Side-chain substitutions in a minibinder against a Leuconostoc transcriptional regulator

An isoleucine on a helix, with leucines around it, formed the hydrophobic centre of the site on this target, a helix-turn-helix transcriptional regulator from Leuconostoc. A neighbouring loop offered threonine side chains and backbone groups. All structures and outcomes described here were computed, and none was measured.

Target sequence: MKLIHTLNPAFKSKYNLTINQYIRHKKILISKNLLFTTQLTLQDIANLVGFNSQSYFVSTFKLIVGQTPSEFRNNCKK

Starting binder, 81 residues: MSRREVKEFLAFALSMSNEELREFRAALAERLARLQKEARKAKGKDRRKKRREIRETAIKMIIIFLILMDRKEREERRRNQ

A model of the two together, with the target as the first chain:
Amino acid sequence: MKLIHTLNPAFKSKYNLTINQYIRHKKILISKNLLFTTQLTLQDIANLVGFNSQSYFVSTFKLIVGQTPSEFRNNCKK
Amino acid sequence: MSRREVKEFLAFALSMSNEELREFRAALAERLARLQKEARKAKGKDRRKKRREIRETAIKMIIIFLILMDRKEREERRRNQ
Repeated sequence: MKLIHTLNPAFKSKYNLTINQYIRHKKILISKNLLFTTQLTLQDIANLVGFNSQSYFVSTFKLIVGQTPSEFRNNCKK
Repeated sequence: MSRREVKEFLAFALSMSNEELREFRAALAERLARLQKEARKAKGKDRRKKRREIRETAIKMIIIFLILMDRKEREERRRNQ
């Protein structure tokens, strides 16, 4: 979680978000980029960005992005 | 990657232009794909080493993504002022 700590203070104050909401948002943005630019598995991505489980990653990603990670990857690569 | 290695890579990447960062990211993506193929064939210690290299390569790609996103946000703020 080192990367998130580096960016947190300025972004939180500007957008009036809680630190936990900011961290979750950043995890999803990083995940979208990894889904688009790599062939890493969903488990690998969840572990890299710091989700406790793949299932929590998938449900959180769907909630925020509106598609599952697999759907997102398939739609972007076409 | 150790904390020191992350700081060193971050400093290196911050010296690069956006075009240089995109080219470097493309090279890392190619390396990551090769490491994934090699890891599927590897066993034991060799597989663990390849998986560590995959993680390290992915972390560098994440750092580049964050730099490019931060630069894009700063550019948009300047234009809107």

In the starting model, binder helix 3 lay across that isoleucine, Ile30, and the target's Leu29, Leu34 and Leu48, while helix 2 met the target loop from Thr38 to Leu40. Each mutant was made from and compared with the template, meaning the best design up to that point. All substitutions were in the binder.

1. Ser2Met, Ile54Gln and Arg55Lys were made together. Ser2, in a loop, had no lasting target contact; on helix 3, Ile54 grazed target Leu40 and Arg55 rested against target Leu48. The modelled interface deteriorated sharply, and the binder could no longer be placed reliably. A polar glutamine may have suited the leucine surface poorly, but its effect could not be separated from the others.

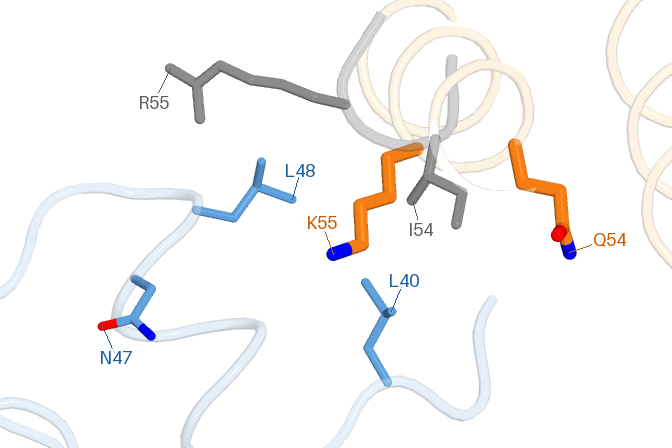
Arg55Lys and Ile54Gln near target Leu40, Asn47 and Leu48, with old side chains in gray, new ones in orange and target residues in blue. The close-ups each come from a single predicted structure, whose polar contacts are dashed; only those that persist from model to model count as bonds in the text.

2. Arg3Trp, Ala29Val and Leu66Phe altered helices 1, 2 and 3, respectively. Arg3 lay against the similarly charged target Lys2, Ala29 brushed target Thr37, and Leu66 sat on target Ile30. The combination was expected to hurt binding greatly and gave no dependable complex. Every replacement was bulkier, so crowding may have outweighed any relief of charge repulsion.

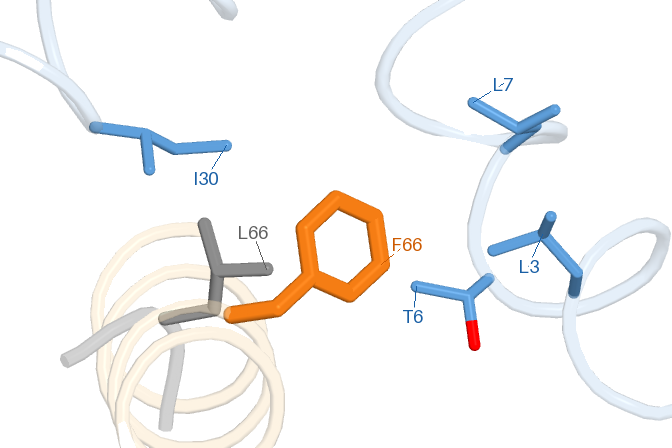
Leu66Phe with target Leu3, Thr6, Leu7 and Ile30.

3. Phe65Ala removed a helix 3 ring that covered target Leu29, Ile30 and Asn33. A large deterioration of the modelled interface followed, leaving the binder's position uncertain. A methyl group was probably too small to cover this largely hydrophobic surface.

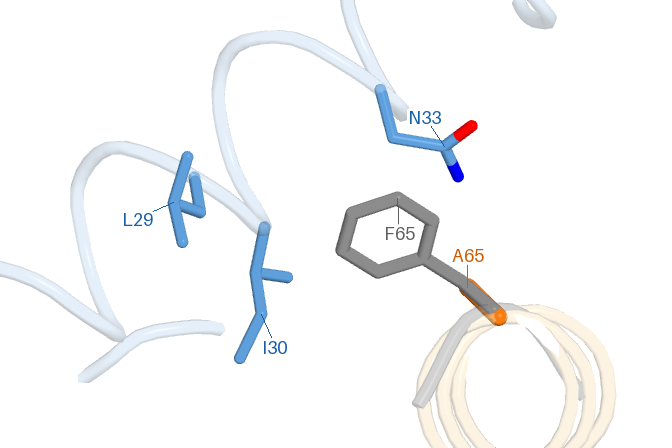
Phe65Ala beside target Leu29, Ile30 and Asn33.

4. Val6Leu lengthened a helix 1 residue that had no persistent contact with the target. This was expected to hurt. Leucine made no lasting contact either, and binder Arg55 lost its packing against target Leu48. The effect may have passed through the binder's own helix packing, since no direct contact explained it.

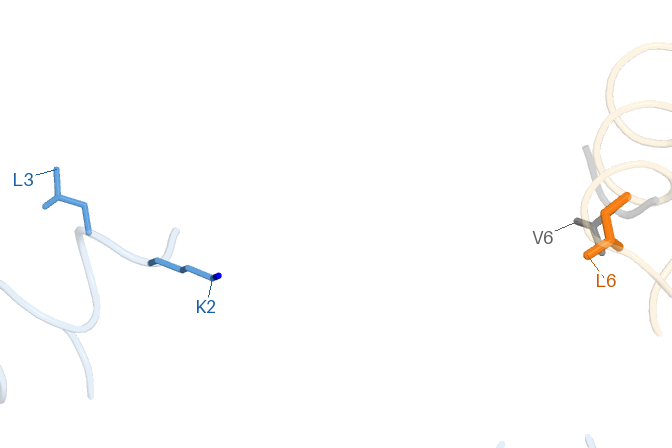
Val6Leu with target Lys2 and Leu3.

5. Val6Ile enlarged the same noncontacting residue while keeping its beta branch, the fork next to the backbone. The modelled interface deteriorated severely, and no reliable binding arrangement emerged. Target contacts again offered no explanation, although the results for both larger residues suggested limited room at position 6.

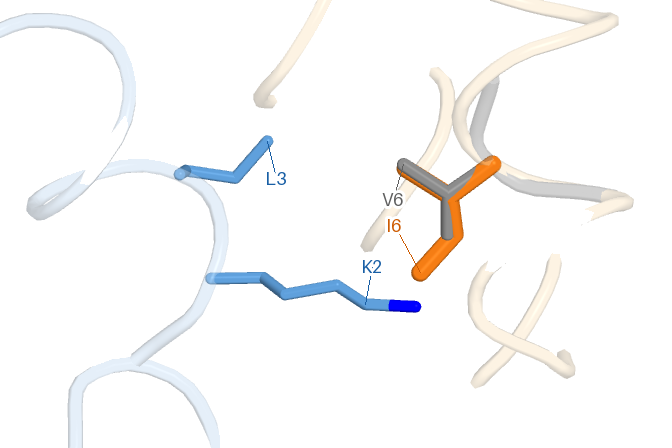
Val6Ile with target Lys2 and Leu3.

6. This mutant combined Gln36Val, Met61Tyr and Phe65Gln. On helix 2, Gln36 hydrogen-bonded to the target backbone at Gln39 and touched Leu40. On helix 3, Met61 met target Thr38, and Phe65 covered target Leu29, Ile30 and Asn33. The set was expected to hurt considerably, and the model settled on no clear placement. Putting a polar amide over the hydrophobic patch and removing a backbone hydrogen bond were both plausible causes.

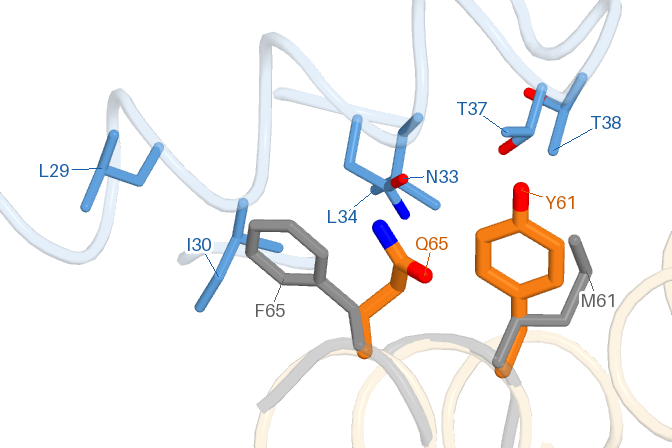
Met61Tyr and Phe65Gln near target Leu29, Ile30, Asn33 and Thr38.

7. Ala29His put a ring on helix 2 where a methyl group had only skimmed target Thr37. The modelled interface deteriorated markedly, with no trustworthy contacts left to inspect. Histidine may have been too large for the gap between the helix and the target.

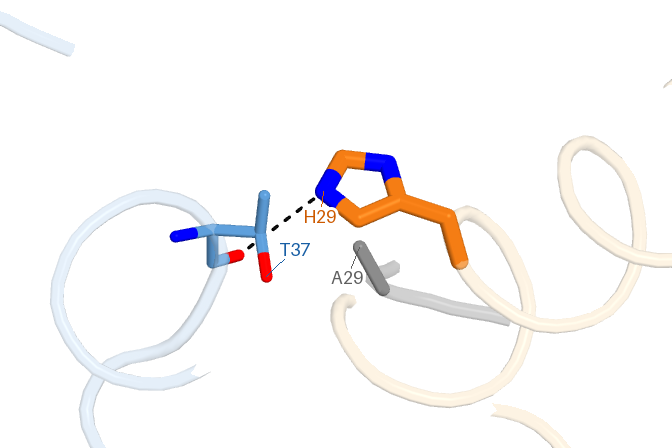
Ala29His next to target Thr37.

8. Leu32Phe on helix 2 accompanied Ile54Asn and Arg77Ser on helix 3. Leu32 nestled against target Thr38 and Leu40, Ile54 lightly touched that same leucine, and Arg77 lay near the positive charge of target Lys14. Together the substitutions were expected to hurt badly, and the binder's placement became uncertain. A rigid ring might have fitted the loop poorly, or asparagine might have removed useful hydrophobic packing.

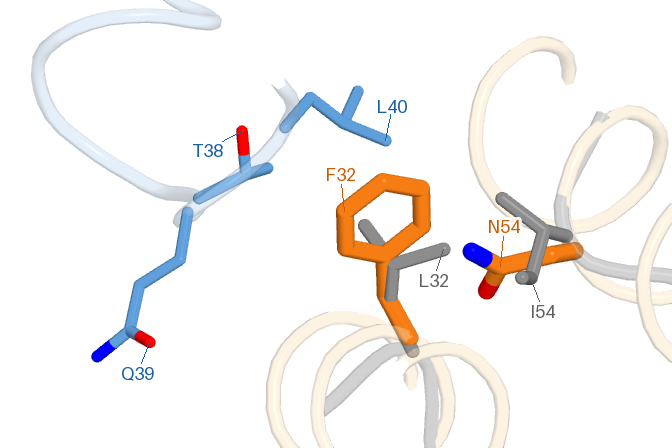
Leu32Phe and Ile54Asn by target Thr38, Gln39 and Leu40.

9. Val6Ile was combined with Arg51Ile and Ile62Leu. Val6 had no regular target partner; on helix 3, Arg51 formed a salt bridge with target Asp44, and Ile62 pressed against target Ile30 and Leu34. The modelled interface deteriorated greatly, yielding no credible complex. Val6Ile had done this alone, so the result said little about the salt bridge or position 62.

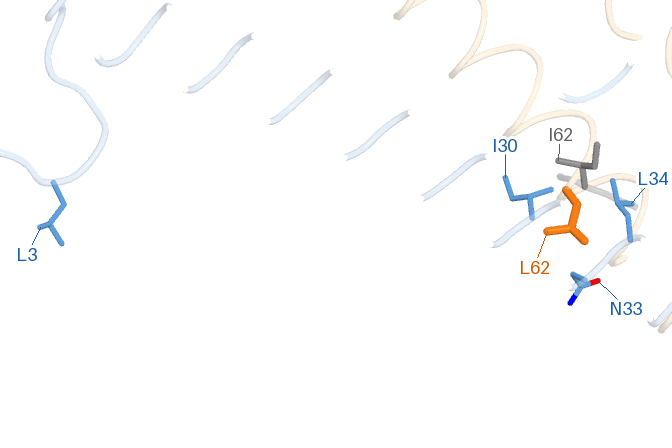
Ile62Leu with target Leu3, Ile30, Asn33 and Leu34.

10. Leu66Ile moved the branch point of a helix 3 side chain resting on target Ile30. It was expected to hurt substantially, and the binder lost its well-defined position. Because the two residues are equal in size and both hydrophobic, shape probably mattered: branching nearer the backbone changes a side chain's reach and suits a helix somewhat less well.

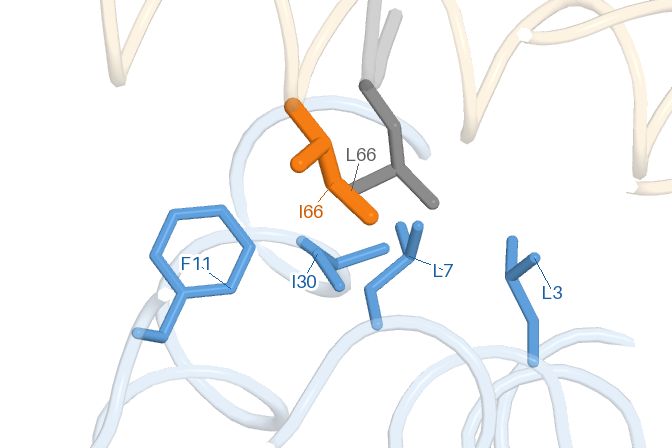
Leu66Ile with target Leu3, Leu7, Phe11 and Ile30.

11. Arg25Tyr replaced a helix 2 residue that just reached target Asn33. The modelled interface improved, and this mutant became the template. Tyr25 lay against target Thr37 and hydrogen-bonded to both it and Asn33. The binder shifted, giving up the packing of Arg55 on target Leu48 and of Met61 on target Thr38. A stiff ring tipped with a hydroxyl probably suited this uncharged polar edge better than a flexible arginine.

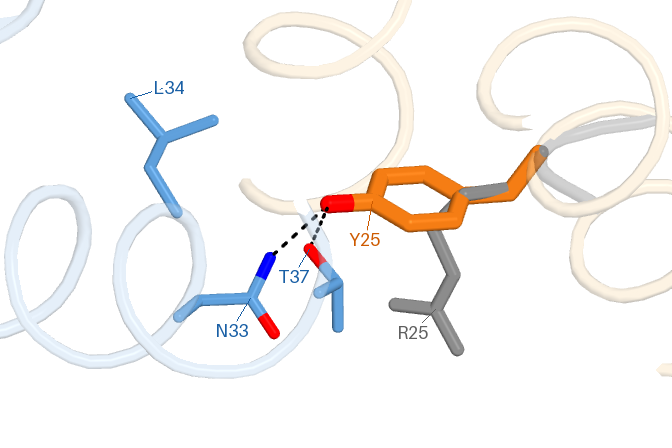
Arg25Tyr beside target Asn33, Leu34 and Thr37.

12. Arg40Ala shortened a helix 2 side chain with no sustained target contact. The modelled interface was essentially unchanged, and the template kept its arginine. Alanine did not engage the target either, suggesting that this position lay outside the interface.

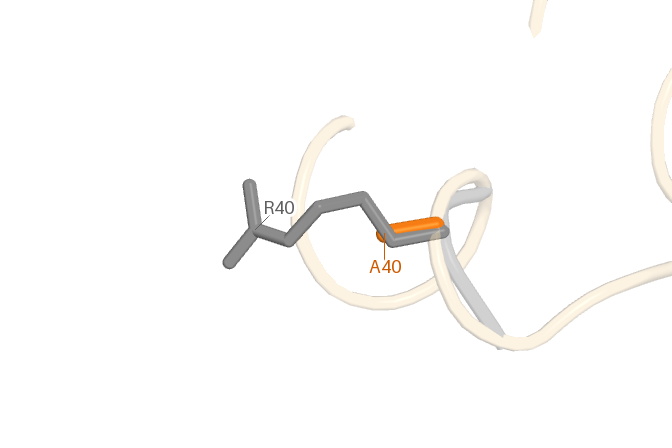
Arg40Ala, with no target residue near enough to be drawn.

13. Ala58Ile enlarged a helix 3 residue that sat against target Leu48. The deterioration in the modelled interface was large, and no reliable placement remained. Alanine probably allowed a close approach that the branched side chain obstructed.

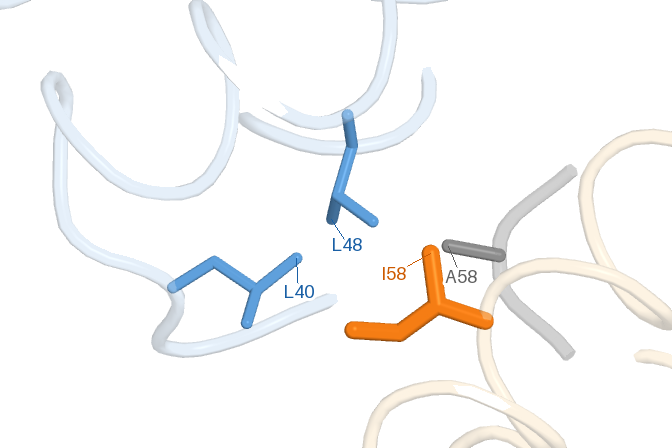
Ala58Ile near target Leu40 and Leu48.

14. Phe65Leu exchanged the helix 3 ring over target Leu29, Ile30 and Asn33 for a smaller aliphatic group. This was expected to help greatly, and it joined Arg25Tyr in the template. Leu65 retained the contacts with target Ile30 and Asn33 as the binder shifted. Binder Arg55 and Met61 regained their packing, and Glu73 gained a hydrogen bond to target Tyr22, although Tyr25 lost its bond to target Asn33. Taken with Phe65Ala, the result suggested that leucine was large enough to cover the patch yet compact enough to let the helix settle better.

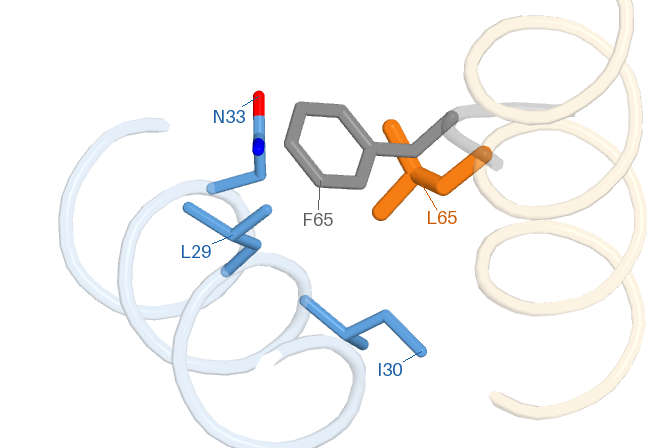
Phe65Leu beside target Leu29, Ile30 and Asn33.

15. Gln36Ser, Arg55Leu and Leu66Val changed residues that, respectively, hydrogen-bonded to the backbone of target Gln39, leaned on target Leu48 and covered target Ile30. The modelled interface deteriorated steeply. In the shifted complex, Ser36 had no stable contact, Leu55 only grazed target Asp44 and Leu48, and Val66 scarcely reached target Ile30. The shorter side chains seemed to lack reach, though their separate effects were unknown.

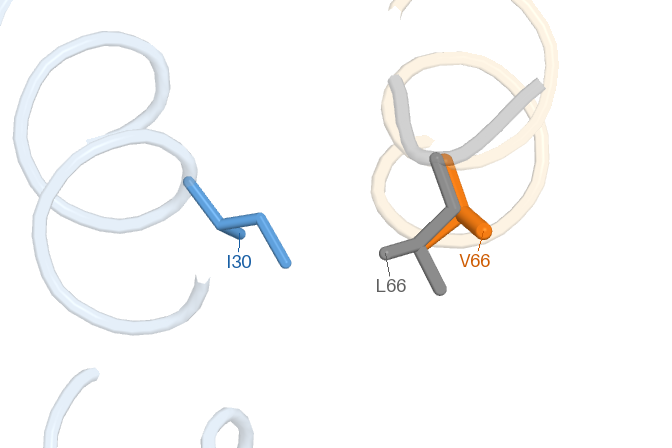
Leu66Val next to target Ile30.

16. Leu32His, Arg55Met and Glu73Val were introduced together. Leu32 touched target Thr38 and Leu40, and Arg55 touched target Leu48. Glu73, on helix 3, lay against target Tyr22, hydrogen-bonded to it and formed a salt bridge with target Lys26. These substitutions were expected to hurt severely, and the complex became poorly defined. Valine could supply neither polar interaction, and histidine may have suited the loop less well than leucine, but no single cause was isolated.

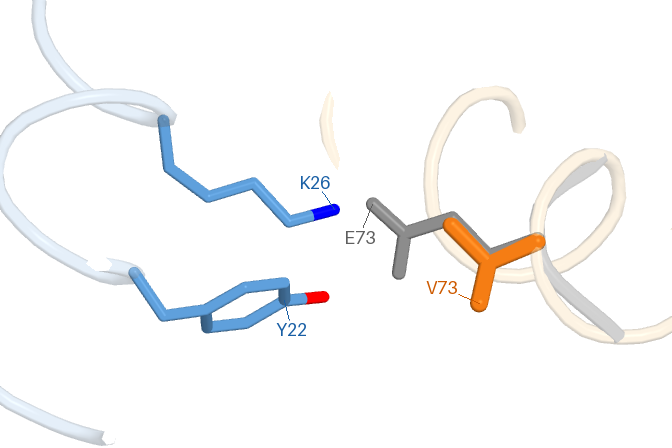
Glu73Val with target Tyr22 and Lys26.

17. Ala33Asn and Gln36Leu on helix 2 came with Met69Ser on helix 3. Ala33 had no consistent target contact, Gln36 hydrogen-bonded to the backbone of target Gln39, and Met69 lay across target Lys26, Leu29 and Ile30. The modelled interface improved, and all three entered the template. Binder Asn33 hydrogen-bonded to the target backbone at Thr37 and Gln39 and packed against Thr38 and Gln39. Leu36 rested on target Gln39 and Leu40, and Ser69 hydrogen-bonded to target Lys26, while binder Arg55 and Met61 again lost their packing. Asparagine may have taken over the backbone bonding and freed position 36 for hydrophobic contact, but the gain could be credited only to the set.

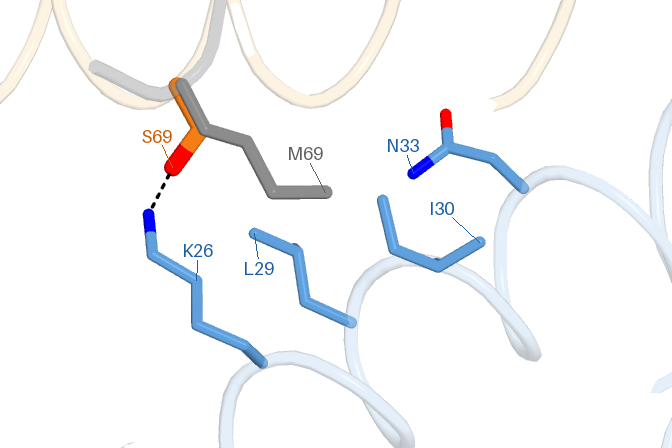
Met69Ser near target Lys26, Leu29, Ile30 and Asn33.

The best design overall was mutant 17, which carried Arg25Tyr, Ala33Asn, Gln36Leu, Phe65Leu and Met69Ser. Its interface was predicted with confidence and was greatly improved over that of the starting model.

Final sequence: MSRREVKEFLAFALSMSNEELREFYAALAERLNRLLKEARKAKGKDRRKKRREIRETAIKMIIILLILSDRKEREERRRNQ

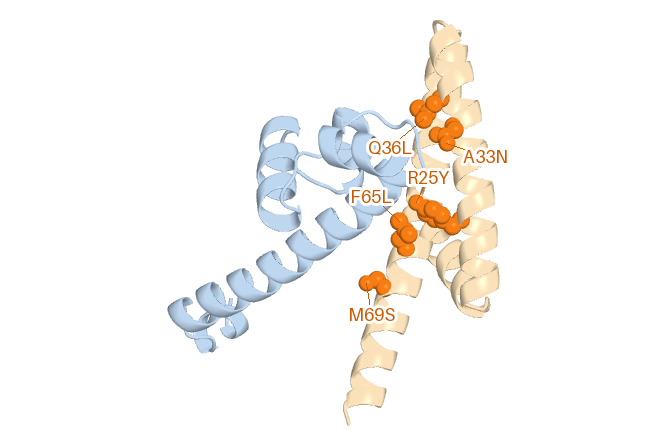
The whole final complex, with the target in pale blue, the binder in pale orange and side chains that differ from the start as orange spheres.

The predictions favored a closely fitted aliphatic face on binder helix 3, with Ile62, Leu65 and Leu66 gathered around target Ile30 and a small Ala58 against target Leu48. Leucine was preferred to phenylalanine or alanine at position 65, and to isoleucine at 66. Polar partners bordered this face in the final model: Arg51 for target Asp44, Ser69 for target Lys26, and Glu73 for target Tyr22 and Lys26. Neither these polar residues nor Ile62 was tested alone.

On helix 2, the predictions favored tyrosine at position 25, where it both packed against and hydrogen-bonded to target Thr37. The preferred arrangement at the target loop had binder leucines at 32 and 36 against target Leu40, with an asparagine at 33 bonding to the target backbone, although the evidence for these came from combined substitutions. The clearest things to avoid in the models were added bulk at binder positions 6, 29 and 58, a beta-branched residue at 66, and a side chain at 65 too small to cover the hydrophobic patch.